Biochemist: The site on this pyridoxamine 5'-phosphate oxidase family protein sets a greasy phenylalanine among arginines, acidic side chains and strand backbone. How does an 81-residue helical minibinder cover the ring while satisfying its polar neighbours?

The target is MTSTANGPAADTNQSAQGDDPRLSFDQCWDLLASETVGRLGLVVDDHPEIFPVNYVLDNRTIVFRTGRGRKLWGAMAARPSVLEIDGYDPPSEEAWSVVVRGETQLIDDHDEVARVDSQGLQPWQPGSKDHYIRLTPRVLTGRRFKVNPPDVWTTRPNDARRASFE

The starting binder is SQEEIEKLIEELKKYMSPKELEAFVEWVRSLVKQPGDPEEVKEIVVKQLKDNVKPEDFEAVKELFEKLIDEEMELYKRENQ

The predicted pose of the binder on its target:
């Protein structure tokens, strides 16, 4: 997806200050609230790893359950992490994304686990070995933008792929 | 104190919509519950505010949030001793 200052749609549709594709802080949170699955990224053994997670919001933090908690988070420190969500809205022809940069940490307080679990967090697996992880956001960034017209795929085969999943 | 927090939030309403203010205040409260340096929390919040507040209002909002963070941290520590 190419986003440039010389984009034609931006020039023809420009209000005095309305061309910024950036989402506000509260808009990012609205999108986080509207989704249930995200892509969690972190470095494991010097390699980037991506894990899909089902999450809920706990105020302005993000919580999920995983069977990998002890292996990745141990008994210890918060880990630098990212969470990404994205979508495409066919009626408006807009794509959007939200990236949350922050730190993930095991939740090990029994009362806190019970409180978070009561908010409808869906377990992937039954059992006492599930681990609850909290992502505490440090930076939220979000963007929303118009994607190319549908007829792009009629002009070039490569354009038909359009990686509109971005 | 809780009274000081409420006064600071009321003043912030002059600069931010209710929805935006609620998002930032709840986020501050989540940050102060984590172990960490108060100055680091201020840096994190101020960085996000810069992109979400009019440039002419930024210094006023920054000062109010720095005080809010101090008050929220004191309240949290008192309630968890």
């Amino acid at each position: 997806m190419t986003s440039t200052a010389n984009g034609p749609a931006a020039d023809t549709n420009q209000s005095a200050q309305g061309d910024d594709p950036r989402l506000s802080f509260d808009q990012c949170w609205d999108l986080l609230a509207s989704e249930t699955v995200g892509r969690l990224g972190l470095v494991v053994d010097d390699h980037p790893e991506i894990f899909p997670v089902n999450y809920v919001l706990d105020n302005r933090t993000i919580v999920f359950r995983t069977g990998r908690g002890r292996k990745l988070w141990g008994a210890m420190a918060a880990r630098p992490s990212v969470l990404e969500i994205d979508g495409y809205d066919p009626p408006s022809e807009e794509a959007w994304s939200v990236v949350v940069r922050g730190e993930t940490q095991l939740i090990d307080d029994h009362d806190e686990v019970a409180r978070v679990d009561s908010q409808g967090l869906q377990p992937w697996q039954p059992g006492s070995k599930d681990h609850y992880i909290r992502l505490t956001p440090r930076v939220l960034t979000g963007r929303r933008f118009k994607v190319n017209p549908p007829d792009v795929w009629t002009t070039r085969p490569n354009d038909a792929r359009r990686a509109s999943f971005e | 104190s809780q009274e000081e927090i409420e006064k600071l939030i009321e003043e912030l309403k002059k600069y931010m919509s209710p929805k935006e203010l609620e998002a930032f205040v709840e986020w501050v409260r989540s940050l102060v519950k984590q172990p960490g340096d108060p100055e680091e929390v201020k840096e994190i919040v101020v960085k996000q505010l810069k992109d979400n507040v009019k440039p002419e209002d930024f210094e006023a909002v920054k000062e109010l949030f720095e005080k809010l963070i101090d008050e929220e941290m004191e309240l949290y520590k008192r309630e968890n001793q």

Structural biologist: Every structure and effect here is computed, by comparing predicted interfaces, and none is measured. Initially, binder Ala23, Phe24, Trp27, Gln48 and Asn52 surround target Phe25. Binder Lys19, Glu26, Glu40 and Asp51 form salt bridges with target Asp30, Arg60, Arg138 and Arg22, respectively.

Biochemist: What happens to binding in the variant with Lys14Ala and Pro35Tyr?

Structural biologist: It is predicted to go up, making this the current lead. The binder's loop proline has no steady contact, whereas tyrosine hydrogen-bonds to target Glu103 and Arg138. Binder Trp27, Gln34 and Lys47 also gain contacts with target Pro137, Gln105 and Val139, respectively. Position 14 stays off the interface, so tyrosine is the likelier contributor, though it is not isolated.

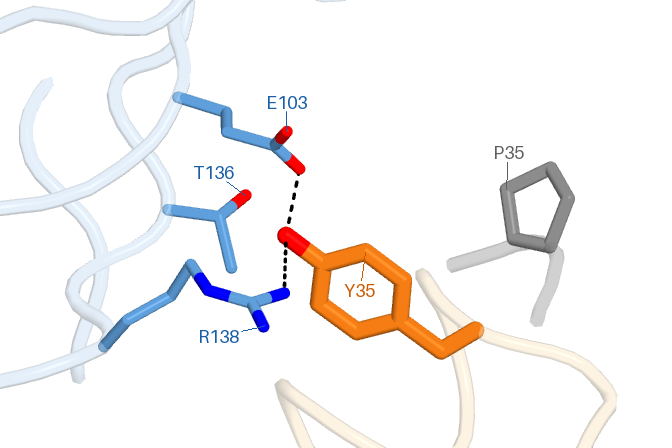
Pro35Tyr beside target Glu103, Thr136 and Arg138, with the old side chain gray, the new one orange and target residues blue. These views use one predicted model apiece and draw its polar contacts as dashes; the text follows the consensus of the predictions, so the two can differ.

Biochemist: How do Gln34Asn and Gln48Tyr alter the interaction?

Structural biologist: The predicted interaction is greatly diminished, with no reliable placement of the binder. In the current lead, Gln34 hydrogen-bonds to target Gln105, and Gln48 to the backbone of target Leu140. Asparagine may fall short, and tyrosine may be too bulky to replace the amide.

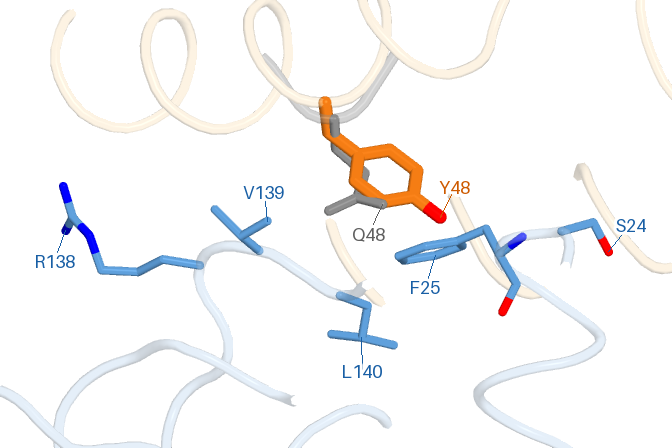
Gln48Tyr laid onto the earlier pose, near target Phe25, Val139 and Leu140.

Biochemist: Would Glu26Ala, Tyr35Ile and Ile44Phe help or hurt?

Structural biologist: They would hurt badly, by prediction. Alanine still touches target Arg60 but loses the salt bridge, which binder Glu22 picks up. Isoleucine gives up both of tyrosine's hydrogen bonds, while Phe44 rests against target Arg138 as Ile44 does. The lost loop bonds are one plausible cause.

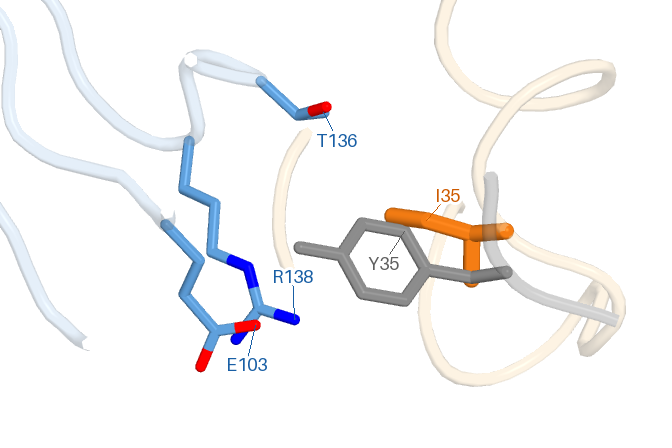
Tyr35Ile beside target Glu103, Thr136 and Arg138.

Biochemist: Are Glu11Gln and Lys47Glu expected to increase affinity?

Structural biologist: No; little change is expected, and neither is kept. Binder position 11, in the first helix, stays clear of the target. Glu47 loses lysine's contact with target Val139, and binder Trp27 its packing against target Pro137, suggesting that neither contact is essential.

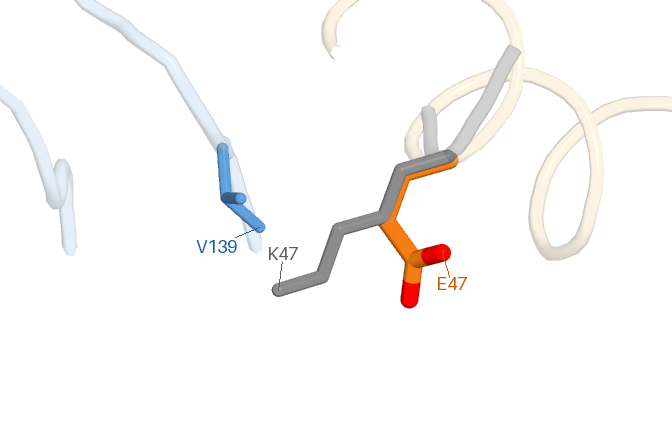
Lys47Glu beside target Val139.

Biochemist: Would the variant with Phe24Trp and Tyr35Arg outcompete the current lead?

Structural biologist: No, it is predicted to lose heavily. Trp24 still meets target Phe25. Arg35 pairs with target Glu103 but brings positive charge close to target Arg138. The binder shifts, and its Trp27 loses the backbone hydrogen bond to target Pro137. Repulsion, the larger ring or both could be responsible.

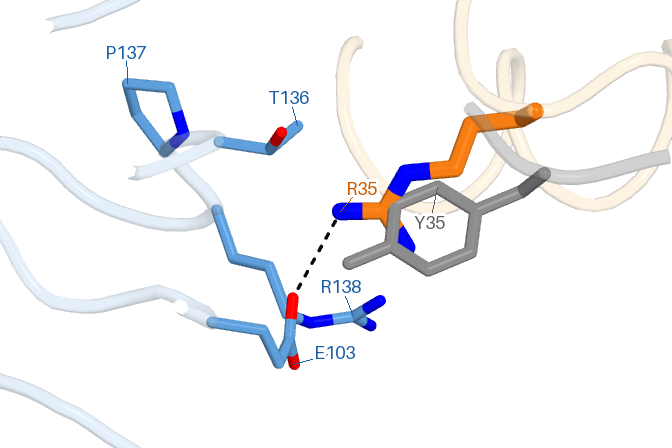
Tyr35Arg beside target Glu103, Pro137 and Arg138.

Biochemist: What happens with Phe24Leu, Lys33Glu and Gln48Arg?

Structural biologist: Predicted binding falls sharply, leaving no trustworthy pose. Binder Lys33 has no steady partner, but Phe24 and Gln48 both lie against target Phe25. Removing an aromatic ring and exchanging an amide for a long cation may disrupt that enclosure.

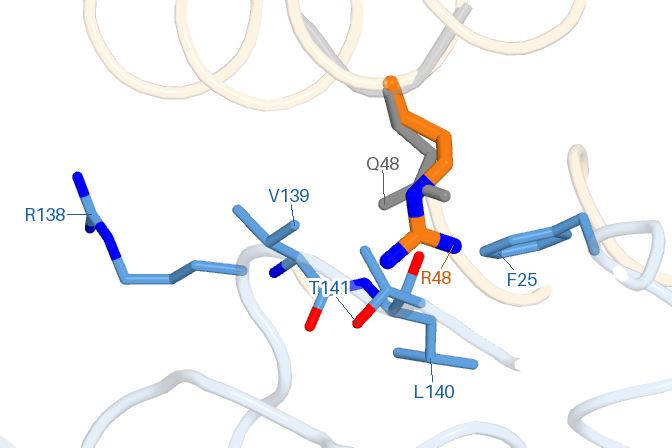
Gln48Arg laid onto the earlier pose, near target Phe25, Arg138 and Leu140.

Biochemist: Tell me how Glu26Tyr, Lys33Tyr and Ile44Glu alter the interaction.

Structural biologist: It is much weaker in the model, and the new contacts are uncertain. Tyrosine cannot reproduce Glu26's salt bridge to target Arg60. Ile44, in the binder's third helix, lies against target Arg138, and glutamate may replace that nonpolar surface poorly despite its complementary charge.

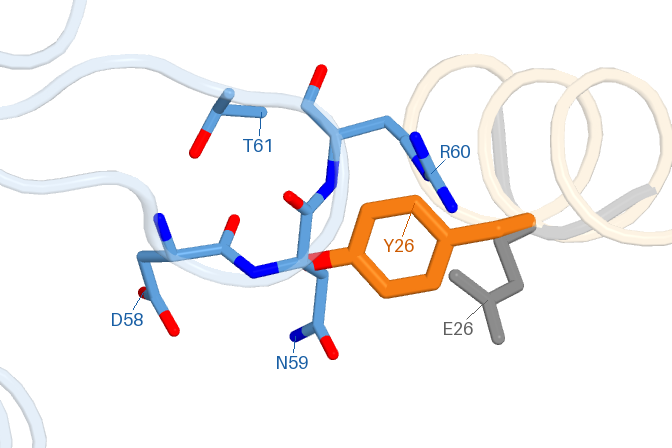
Glu26Tyr laid onto the earlier pose, near target Asn59, Arg60 and Thr61.

Biochemist: Would Ala23Pro, Phe24Ser and Gln48Lys help or hurt?

Structural biologist: They are predicted to hurt severely, and no convincing complex emerges. All three original residues touch target Phe25. Proline could distort the binder's second helix, serine removes a hydrophobic ring, and lysine lacks the amide that bonds to target Leu140.

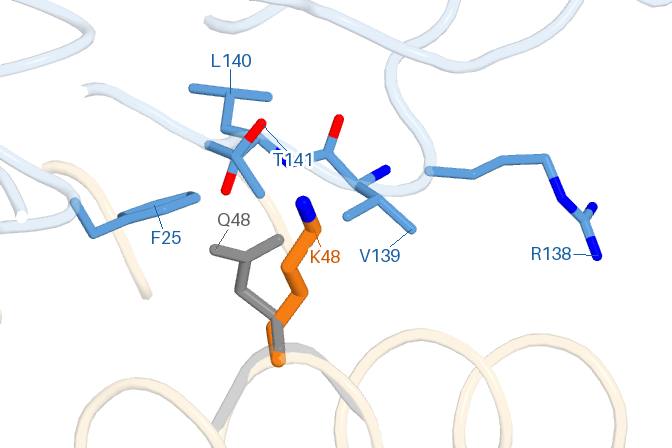
Gln48Lys laid onto the earlier pose, near target Phe25, Arg138 and Leu140.

Biochemist: Should Glu26Phe and Glu40Ala increase affinity?

Structural biologist: No; a decrease is expected. Phenylalanine only grazes target Asn59 and Arg60, and alanine makes no steady contact. The salt bridges to target Arg60 and Arg138 both disappear, which probably accounts for the decline, although their shares are unknown.

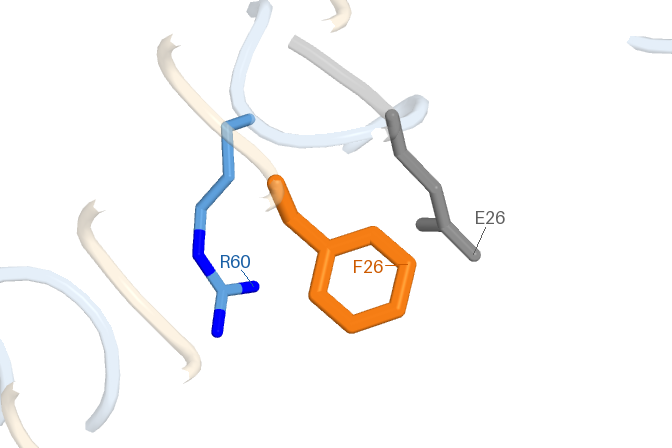
Glu26Phe beside target Arg60.

Biochemist: Would the variant with Lys19Phe and Glu20Ile outcompete the current lead?

Structural biologist: No, it is predicted to fall far behind, without a dependable pose. Isoleucine removes an acid sitting close to target Asp26, which might be welcome, but phenylalanine cannot keep Lys19's salt bridge to target Asp30. Isoleucine's branching near the backbone may also suit this helix poorly.

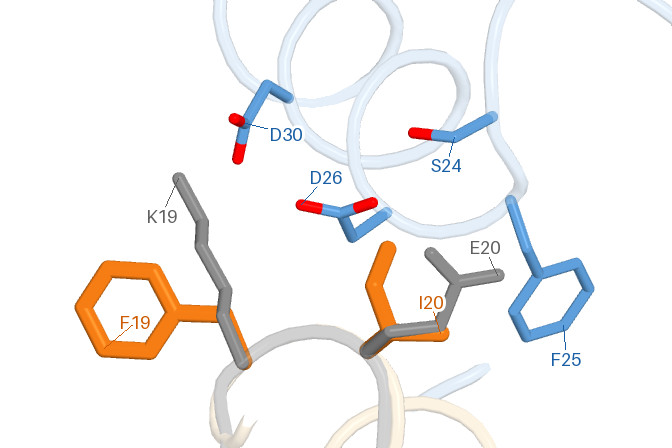
Lys19Phe and Glu20Ile laid onto the earlier pose, near target Phe25, Asp26 and Asp30.

Biochemist: What happens to binding with Glu20Ala and Glu40Gln?

Structural biologist: It drops steeply in the prediction, and the binder sits differently. Position 20 leaves target Phe25 and Asp26 for target Val37, while Gln40 loses the link to target Arg138. A smaller side chain beside the ring and a neutralized salt bridge may together undermine the original arrangement.

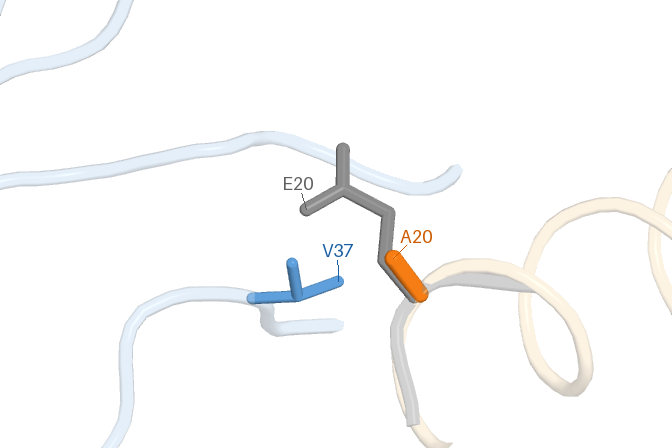
Glu20Ala near target Val37, with the two binders overlaid.

Biochemist: Would Glu20Leu, Ser30Ala and Met73Leu help or hurt?

Structural biologist: They are predicted to help, and all three join the current lead. Leu20 keeps glutamate's contacts with target Phe25 and Asp26, but offers a hydrophobic surface and no like charge. Binder position 30 only brushes the target before and after, and position 73 has no steady contact. That makes Leu20 the plausible source, without proving it.

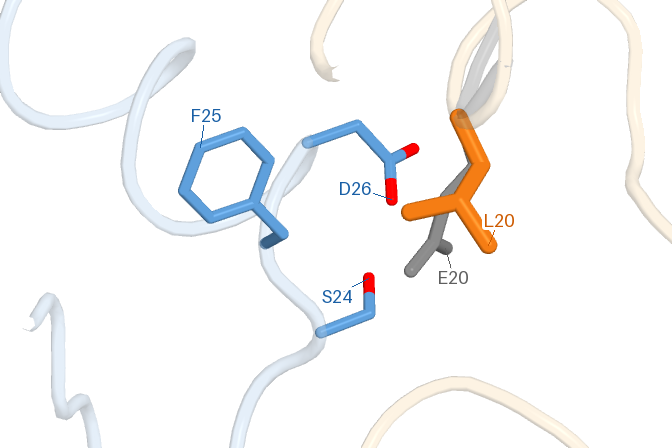
Glu20Leu beside target Ser24, Phe25 and Asp26.

Biochemist: Are Ala30Thr, Gln34Ser and Asn52Val expected to raise affinity?

Structural biologist: No; a large decrease is expected, with the binder's position unresolved. Asn52 both touches target Phe25 and hydrogen-bonds to its backbone, a bond valine's side chain cannot make. Serine may not reach target Gln105, and threonine adds bulk near target Asn59 and Thr61.

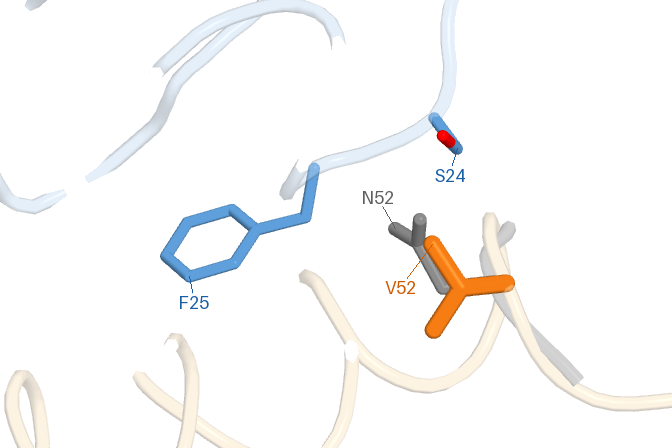
Asn52Val laid onto the earlier pose, near target Ser24 and Phe25.

Biochemist: Could the variant with Leu20His, Phe24Glu and Ile44Thr outcompete the current lead?

Structural biologist: No, the prediction has it losing by a wide margin, with no settled arrangement. Binder Leu20 and Phe24 cover target Phe25, and Ile44 meets target Arg138. Making all three more polar probably removes much of the hydrophobic incentive to associate.

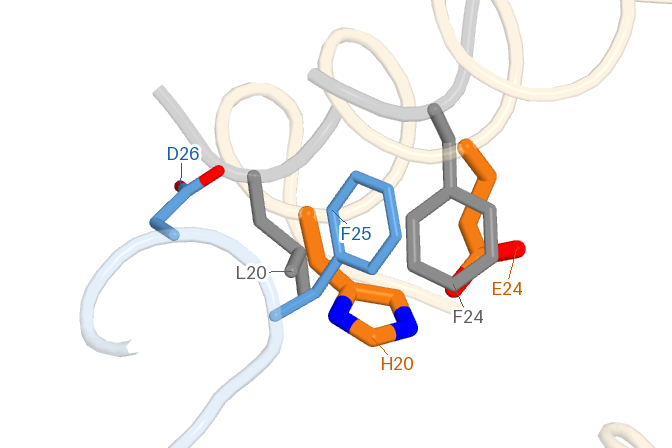
Leu20His and Phe24Glu beside target Phe25 and Asp26.

Biochemist: What happens with Lys19Arg, Asp51Lys and Asn52Arg?

Structural biologist: Modelled binding goes down greatly, and the binder docks another way. Its original links to target Asp30, Arg22 and Phe25 give way to both new arginines contacting target Asp108, with Lys51 unpartnered. In the old pose, lysine would presumably repel target Arg22, and Arg52 might crowd target Phe25.

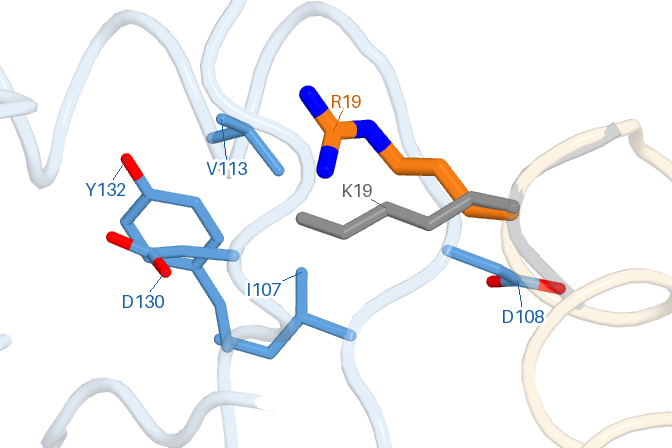
Lys19Arg near target Asp108 and Val113, with the two binders overlaid.

Biochemist: How do Ala23Glu and Glu40His alter the interaction?

Structural biologist: The computed interaction is strongly diminished, and no pose is credible. Binder Ala23 tucks against target Phe25, where glutamate would add bulk and an acid near target Asp26. Histidine, mostly neutral, is unlikely to preserve Glu40's pairing with target Arg138.

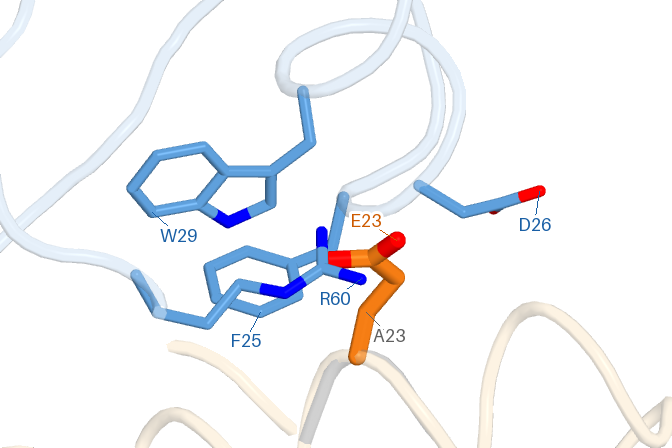
Ala23Glu laid onto the earlier pose, near target Phe25, Asp26 and Trp29.

Biochemist: Would Ile44Lys and Lys47Glu help or hurt?

Structural biologist: They are expected to hurt a great deal. The binder adopts another pose, these positions leaving target Arg138 and Val139 for target Glu49, Gly67 and Arg68. Since an earlier variant tolerates Lys47Glu, suspicion falls on Ile44Lys, which would put a cation against target Arg138.

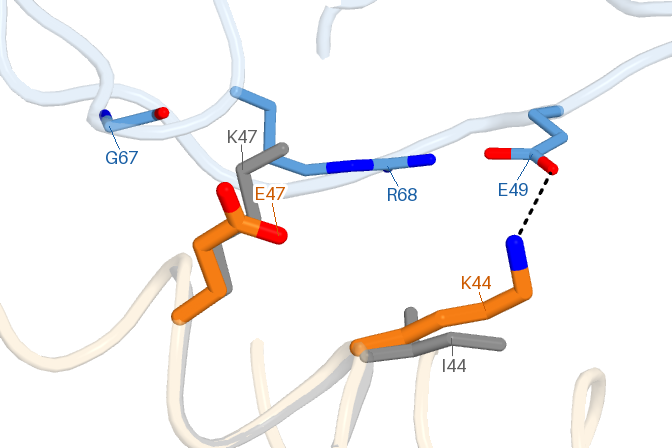
Ile44Lys and Lys47Glu near target Glu49, Gly67 and Arg68, with the two binders overlaid.

Biochemist: Are Glu26Ala and Gln34Asn expected to increase affinity?

Structural biologist: No; it is expected to stay about level, so the current lead stands. Asn34 still touches target Thr136 but loses the hydrogen bond to target Gln105. Ala26 still touches target Arg60, and binder Glu22 again takes over the salt bridge, perhaps compensating. The earlier losses involving these substitutions therefore probably owe more to their companions.

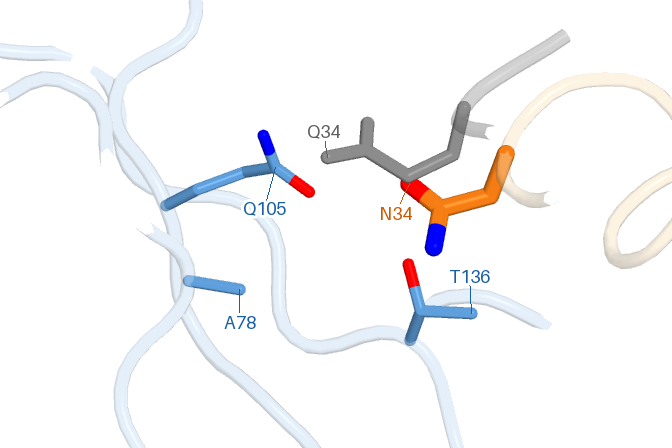
Gln34Asn beside target Ala78, Gln105 and Thr136.

Biochemist: Which design is best overall?

Structural biologist: The one carrying Lys14Ala, Glu20Leu, Ser30Ala, Pro35Tyr and Met73Leu. It is predicted to bind far better than the start, with a confidently modelled interface.

Its sequence is SQEEIEKLIEELKAYMSPKLLEAFVEWVRALVKQYGDPEEVKEIVVKQLKDNVKPEDFEAVKELFEKLIDEELELYKRENQ

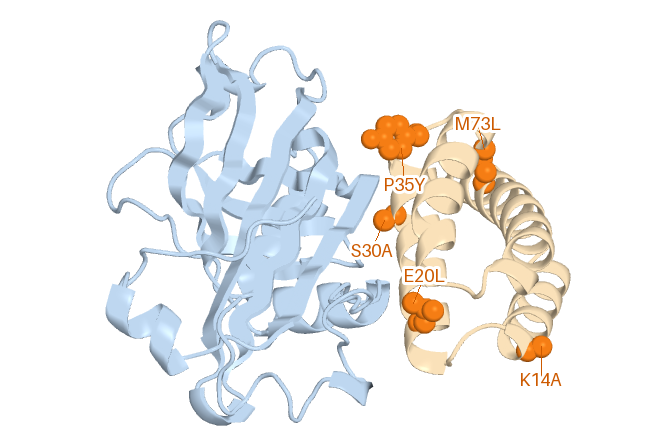
The final complex, with the target pale blue, the binder pale orange and side chains that differ from the start as orange spheres.

Biochemist: So what does this target want from a binder?

Structural biologist: The predictions favor hydrophobic cover for target Phe25, from binder Leu20, a small Ala23, and aromatic Phe24 and Trp27. They also favor hydrogen bonds from binder Trp27, Gln48 and Asn52 to the backbone of target Pro137, Leu140 and Phe25. Around target Arg138, the preferred set is a nonpolar Ile44, an acidic Glu40, and Tyr35, which also reaches target Glu103. Binder Lys19 and Asp51 supply complementary charges, while positions 26, 34 and 47 look more forgiving.

Because the substitutions come in groups, each preference is an inference. Still, the predictions argue against adding charge around target Phe25, replacing the amides that bond to its backbone and that of target Leu140, or bringing cations up to the target's arginines.